Revising a minibinder against a Drosophila metaxin protein

The target was a metaxin glutathione S-transferase domain-containing protein from Drosophila, possibly a single domain of it, with this sequence: METDMDVANALGETLGAAESMPEDTLGESLPWPQDVHLYQPPEETQLLLPERASCLAVKTYLRMCRLPYAERQCDNAEFMSPGGRLTKLPLLRLGRHLLTEFVPIVGHVEVTQLSHALSAWLSAEEREDMRSMVTHAENTFTLAELHQCYLQPQNYASHTQPRNGAAHPWPLSSIRRHEKRDQALRLLRVYQWHELDTAAVRAQLQQCCQLLSDKLEQVETETDSQLIASYLYGAQLCELDALVFGHVAAILASQLVSSMLAETVRGYPRLIAHSRRIDEAFYEGKQLAGEQ

The starting design was a minibinder of 78 residues: GIESRARRLRAKARYLLFLVRETEDSPEQRRRYRYLARKLQRLERQLEEADSEEEYEELYREMADFFRELIRELKRRQ

Modelled complex:
Amino acid sequence: METDMDVANALGETLGAAESMPEDTLGESLPWPQDVHLYQPPEETQLLLPERASCLAVKTYLRMCRLPYAERQCDNAEFMSPGGRLTKLPLLRLGRHLLTEFVPIVGHVEVTQLSHALSAWLSAEEREDMRSMVTHAENTFTLAELHQCYLQPQNYASHTQPRNGAAHPWPLSSIRRHEKRDQALRLLRVYQWHELDTAAVRAQLQQCCQLLSDKLEQVETETDSQLIASYLYGAQLCELDALVFGHVAAILASQLVSSMLAETVRGYPRLIAHSRRIDEAFYEGKQLAGEQ
Amino acid sequence: GIESRARRLRAKARYLLFLVRETEDSPEQRRRYRYLARKLQRLERQLEEADSEEEYEELYREMADFFRELIRELKRRQ
Repeated sequence: METDMDVANALGETLGAAESMPEDTLGESLPWPQDVHLYQPPEETQLLLPERASCLAVKTYLRMCRLPYAERQCDNAEFMSPGGRLTKLPLLRLGRHLLTEFVPIVGHVEVTQLSHALSAWLSAEEREDMRSMVTHAENTFTLAELHQCYLQPQNYASHTQPRNGAAHPWPLSSIRRHEKRDQALRLLRVYQWHELDTAAVRAQLQQCCQLLSDKLEQVETETDSQLIASYLYGAQLCELDALVFGHVAAILASQLVSSMLAETVRGYPRLIAHSRRIDEAFYEGKQLAGEQ
Repeated sequence: GIESRARRLRAKARYLLFLVRETEDSPEQRRRYRYLARKLQRLERQLEEADSEEEYEELYREMADFFRELIRELKRRQ
């Protein structure tokens, strides 16, 4: 089509140096839509801890990328998919596209938004490692949050049950509570977390937090500066920073009756400091104001 | 190496093809999608059958041209 041979030859000339370029986006980007919306249920009455964490991770990621979006609170956010099935949160509308969950949203930005993507400065090895850590951290935090929201009896009664049915009058409220509980239990069962007690969940969360804390310690040692922002892979941000912030900040701000998650995270001062740096940079400290 | 780069570019192209499907609004756009889908399928088969660095280099170039074609299609649908 156009002068594709000339473009192909230019790419061929740099094949030996291709590892220094951004991940194979080939310099093409799509425009970012004018009306990008992040949908979530009302935070105080309907939003669960795992959903708040994931929504915050996506909002933080988009802010880090300098990609504008508007927040929309909507009683029916979880039913925006065709056919009225439960839709996982966070839900991002990009023109005609609906994207859900952190990893697919990041993947969209990484493919379509070259100049805004966060991972291009990482080496190929670092990027692969970072993406593996994103998957591990997202699973570990989300499963721990779901376990404590659905399988810890005091948290289920005080946090989860009131929120899961709040959008609807009876009997639809009861039906939605069953649907959401069934969905959460299926996920926990897939990863065999449905059988863990709170102590075993704490151990899993501690392992993940320790890995992240060790990563921050390594970066701090290499930079030797408390005044330069130190993130998980260096002085620049990547999507793992947004994910970890979303979960750590949401856990710290949660007021679950059984507070194992927050107590565990508070045992990792480097994670707290990391979240405060991000909160100050992108939210003026407002996400962690209650944590003091 | 060039093989892993070609496979990653194939994955990105598959995602863009999904976006093309999602923006379909007309019979012309449906025919265009079918053409693009068949083209990607052929490239994926060739990638599975390739077993030399020279073959992967050629497939990378073809996939790069196809990736650019998908981006142009999505821009037209804006």

In the starting model, the binder's first and third helices lay across a site made of helices, strand and loops. From helix 1, binder Tyr15 hydrogen-bonded to target His108, Leu16 rested on target Val111, and Leu19 met target His97. Binder Arg5 and Arg8 formed salt bridges with target Asp24 and Glu23, respectively. From helix 3, binder Phe67, Ile71 and Leu74 covered a stretch of the target that included Leu26 and Leu30.

All structures were computed, and every verdict on binding came from a prediction of the interface, not a measurement. Each round was made from, and compared with, the best design so far, called the parent.

1. Ile2Phe + Arg5Lys + Arg8Lys was predicted to be neutral. Binder position 2 had no steady contact with either side chain. Lys5 lost the salt bridge to target Asp24, while Lys8 paired with target Glu19 in place of Glu23. The binder shifted, bringing its Phe18 onto target Ala10 and taking its Leu9 off target Leu26. Gains and losses may have balanced, and the parent was retained.

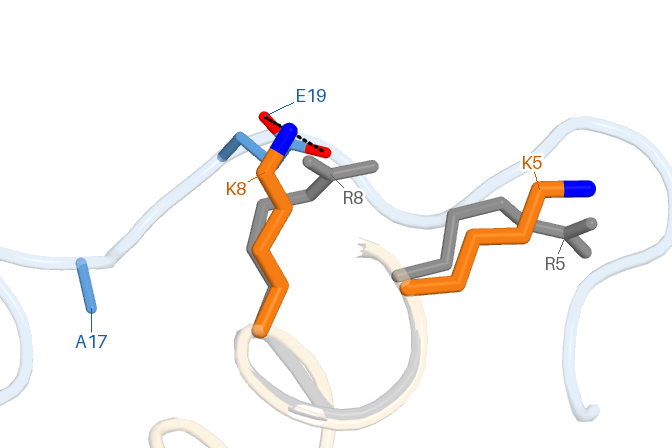
Arg8Lys and Arg5Lys are shown near target Ala17 and Glu19, with the old binder laid onto the new pose, old side chains gray, new ones orange and target residues blue. Here and below, any dashes link polar atoms that lie close in one sampled model; the discussion ignores those that don't recur across predictions.

2. Arg5Trp + Lys12Arg + Ile71Ala ranked far lower and was discarded. In the parent, binder Arg5 paired with target Asp24, Lys12 hydrogen-bonded to that residue's backbone and touched target Val111, and Ile71 lay against target Glu28 and Leu30. The variant could not be placed reliably, so its contacts were unknown. Losing a charge pair and trimming a nonpolar side chain were plausible costs, but no single substitution could be blamed.

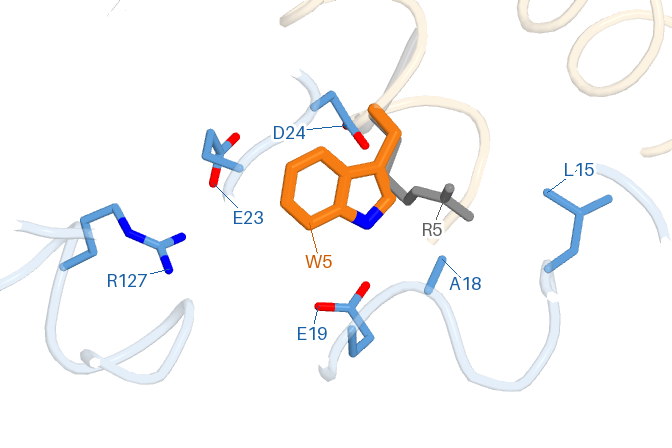
Arg5Trp is shown with the variant laid onto the earlier pose, near target Glu19, Glu23, Asp24 and Arg127.

3. Arg8Asp was predicted to improve binding and was carried forward. Binder Arg8 had lain against target Glu23 and formed a salt bridge with it, whereas Asp8 had no steady partner. The pose changed, and binder Leu9 left target Leu26. These lost contacts did not explain the improvement, although reversing the charge may have favored another placement of helix 1.

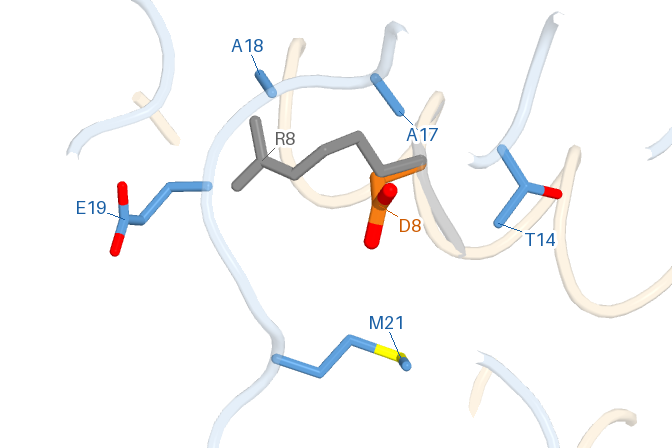
Arg8Asp is shown near target Ala18, Glu19 and Met21, with the old binder laid onto the new pose.

4. Ser4Pro + Phe67Val + Arg77Lys was expected to reduce affinity and was not kept. Binder Val67 lost the contact that phenylalanine had made with target Leu26. Position 77 went from a backbone hydrogen bond with target Arg96 to a glancing contact, and binder Arg72 lost a salt bridge to target Glu28. Position 4 had no steady contact before or after, though proline can disturb a helix. Any of these changes could have contributed.

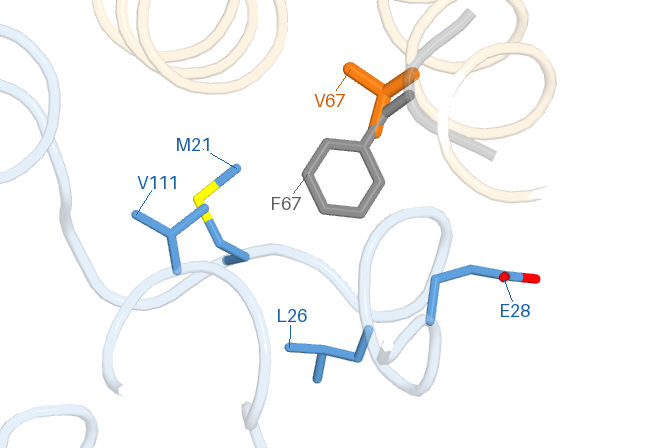
Phe67Val is shown with target Met21, Leu26, Glu28 and Val111.

5. Phe18Tyr ranked level with the parent, which stayed in place. Neither ring at this helix 1 position made a lasting contact with the target, so the added hydroxyl presumably had little to offer the interface.

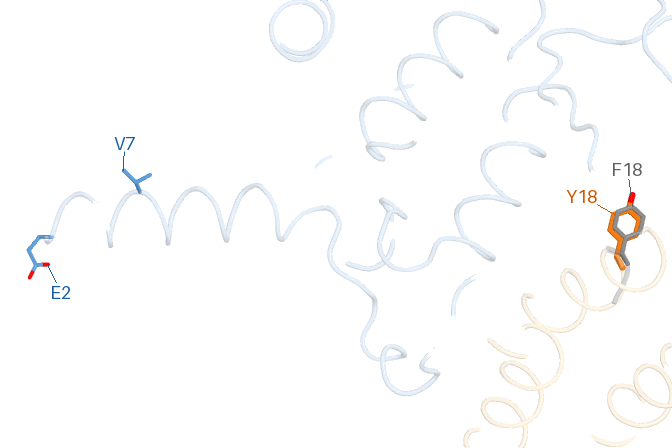
Phe18Tyr is shown with target Glu2 and Val7.

6. Leu19Tyr was predicted to be deleterious and was dropped. The tyrosine kept leucine's contact with target His97 and also reached His108. However, the pose shifted: binder Tyr15 lost both its hydrogen bond and its packing with target His108, and binder Thr23 lost its backbone hydrogen bond to target Arg96. New contacts from binder Ser4 to target Ala124 and Glu125, and from binder Arg7 to target Glu128, apparently did not compensate. The larger ring may have displaced a useful neighbor.

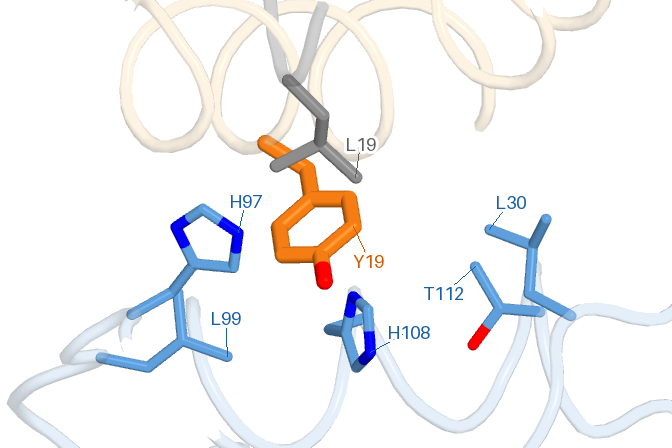
Leu19Tyr is shown among target His97, Leu99, His108 and Thr112.

7. Leu19Val ranked lower, leaving the parent unchanged. Binder Leu19 had rested against target His97, but the variant gave no dependable pose for comparison. Valine is shorter and less favorable in a helix. Together with round 6, this suggested that leucine's size and shape suited the position.

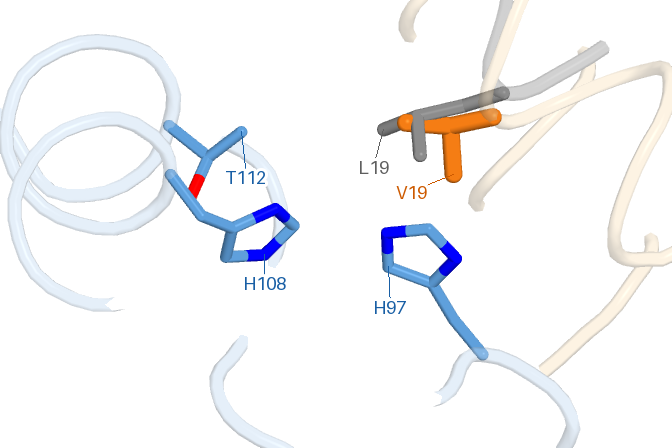
Leu19Val is shown with target His97, His108 and Thr112.

8. Arg10Glu was expected to leave affinity about the same and was not adopted. Neither side chain at this helix 1 position engaged the target steadily, which probably explained why even a charge reversal mattered so little.

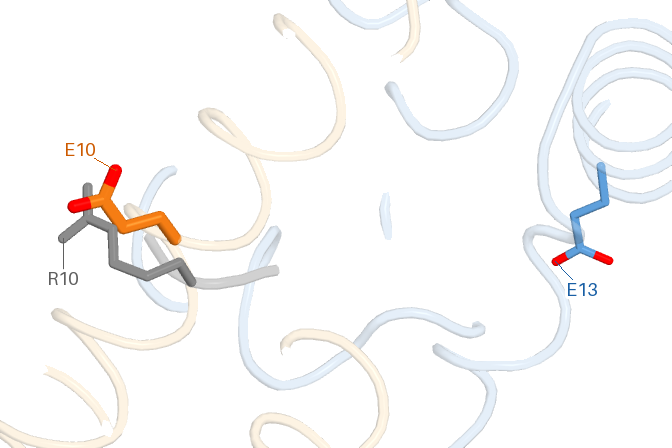
Arg10Glu is shown with target Glu13.

9. Arg5Glu was expected to enhance affinity greatly, and the variant became the parent. Binder Arg5 had by now only grazed target Glu19. In a shifted pose, Glu5 formed a salt bridge with target Arg127, lay against target Ala124 and hydrogen-bonded to its backbone. Binder Ser4 and the backbone of Gly1 also gained hydrogen bonds to target Glu125. Anchoring the start of helix 1 appeared to outweigh both the like charge of target Glu125 near Glu5 and the loss of the bridge from binder Arg72 to target Glu28.

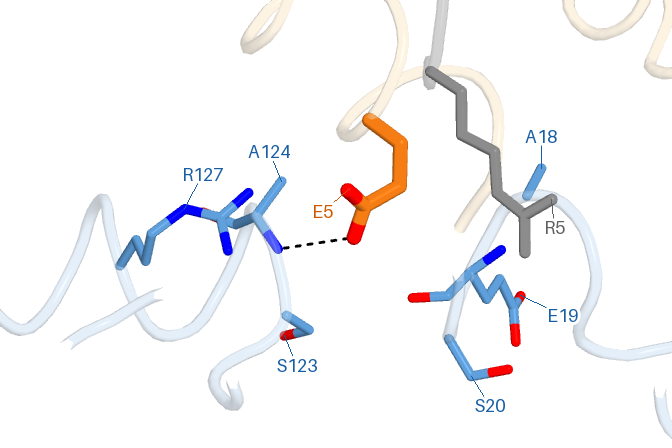
Arg5Glu is shown with target Glu19, Ser123, Ala124 and Arg127.

10. Leu74Gly was predicted to impair binding severely and was rejected. Binder Leu74, in helix 3, had nestled against target Leu30; glycine scarcely reached it, and the pose moved. Glycine removes the nonpolar side chain and also makes a helix more flexible, and either effect could have been responsible.

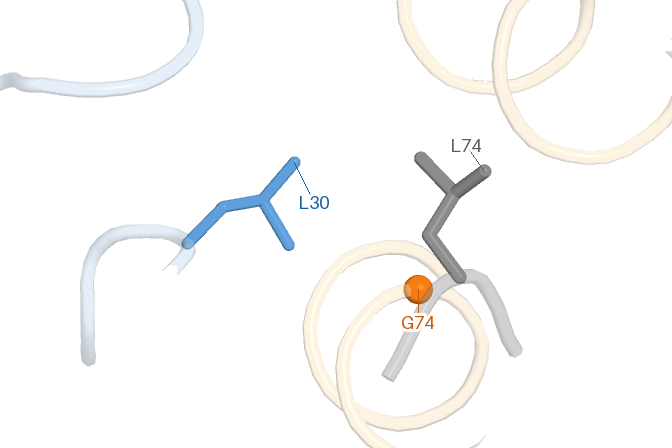
Leu74Gly is shown beside target Leu30.

11. With Glu53Asp, the ranking was essentially unchanged, and the parent stood. This helix 3 position made no steady target contact in either form, so shortening the side chain while keeping its charge probably left the interface undisturbed.

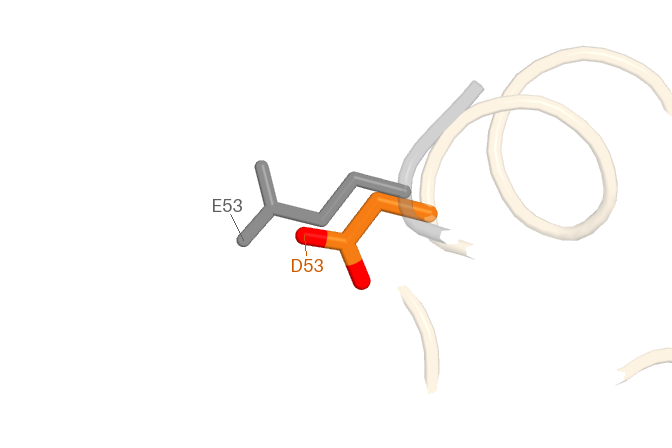
Glu53Asp is shown with no target residue close enough to be drawn.

12. Phe67Ser ranked lower and was set aside. In this parent, the binder's phenylalanine sat against target Leu26, Val111 and Leu114, a nonpolar patch that the small, polar serine did not engage. Binder Lys12 also lost a salt bridge to target Glu23, while binder Asp8 was relieved of that residue's like charge. As valine had also lost contact in round 4, the patch seemed to need a large hydrophobic side chain.

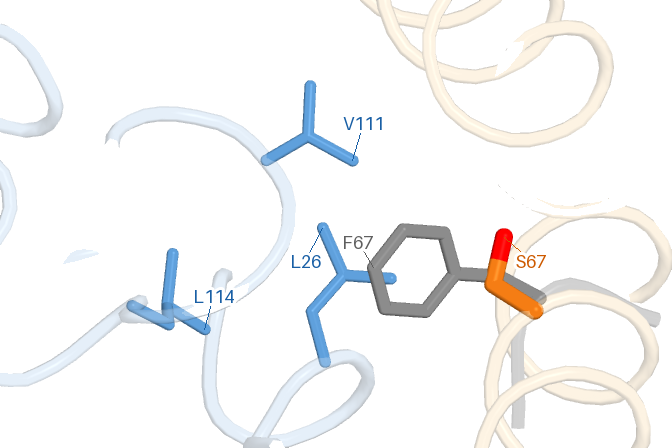
Phe67Ser is shown with target Leu26, Val111 and Leu114.

13. Gly1Ala + Glu5Asp + Leu9Met was predicted to be strongly deleterious and was not retained. Binder Ala1 lost the backbone hydrogen bond to target Glu125, and Met9 lacked the contact with target Leu26 that leucine had regained. Asp5 merely brushed target Ala124, without the hydrogen bond or the bridge to target Arg127. As the pose shifted, binder Phe67 left target Leu26, and binder Lys12 and Asp8 parted from target Glu23. Aspartate, one methylene shorter than glutamate, may have lacked the reach, but its effect was not isolated.

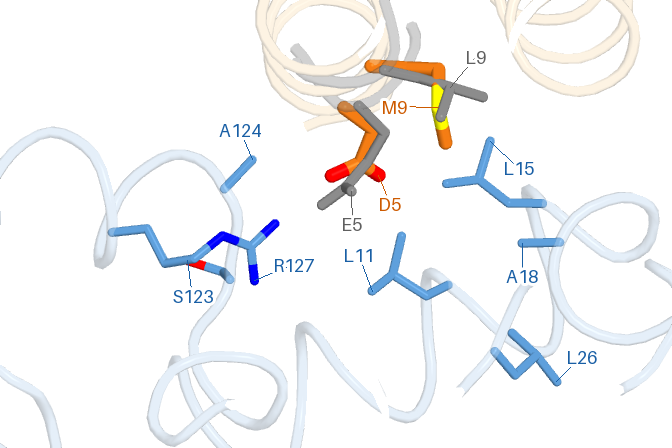
Glu5Asp and Leu9Met are shown with target Leu15, Leu26, Ala124 and Arg127.

14. Arg10Met + Ala11Arg + Glu57Arg ranked higher and was carried forward. None of the original residues had a steady target contact, and neither did Met10. Binder Arg11 lay against target Arg131, while Arg57, in helix 3, lightly touched target Leu15 and Glu19. Arginines can stack despite their like charges, so the new packing may have helped, but the credit could not be assigned to one substitution.

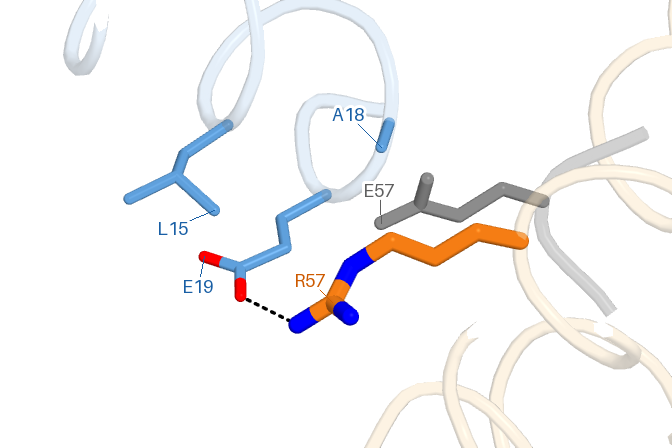
Glu57Arg is shown with target Leu15, Ala18 and Glu19.

The best design, from round 14, carried Arg5Glu + Arg8Asp + Arg10Met + Ala11Arg + Glu57Arg. It ranked far higher than the start and had a confidently predicted interface. Its sequence was: GIESEARDLMRKARYLLFLVRETEDSPEQRRRYRYLARKLQRLERQLEEADSEEEYRELYREMADFFRELIRELKRRQ

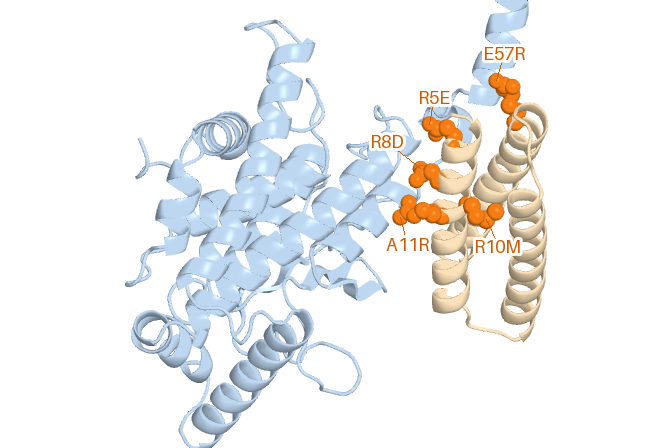
The whole final complex is shown with the target pale blue, the binder pale orange and the side chains that differ from the start as orange spheres.

Against this target, the predictions favored acidic side chains early in binder helix 1. Glutamate at position 5 gave the clearest gain, reaching target Arg127 and the backbone of Ala124. Aspartate at position 8 was also preferred to arginine, and in the final model it paired with target Arg127 and Arg131. Further along, the predictions favored leucine at binder position 19, next to a Tyr15 that remained hydrogen-bonded to target His108. In helix 3 they favored substantial hydrophobic side chains: Phe67 against target Leu26 and Leu114, and Leu74 against target Leu30.

The predictions argued against small residues at binder positions 67 and 74, against tyrosine or valine at 19 and, less certainly, against shortening Glu5. Binder positions 10, 18 and 53, which made no steady contact in the final model, tolerated the substitutions tried.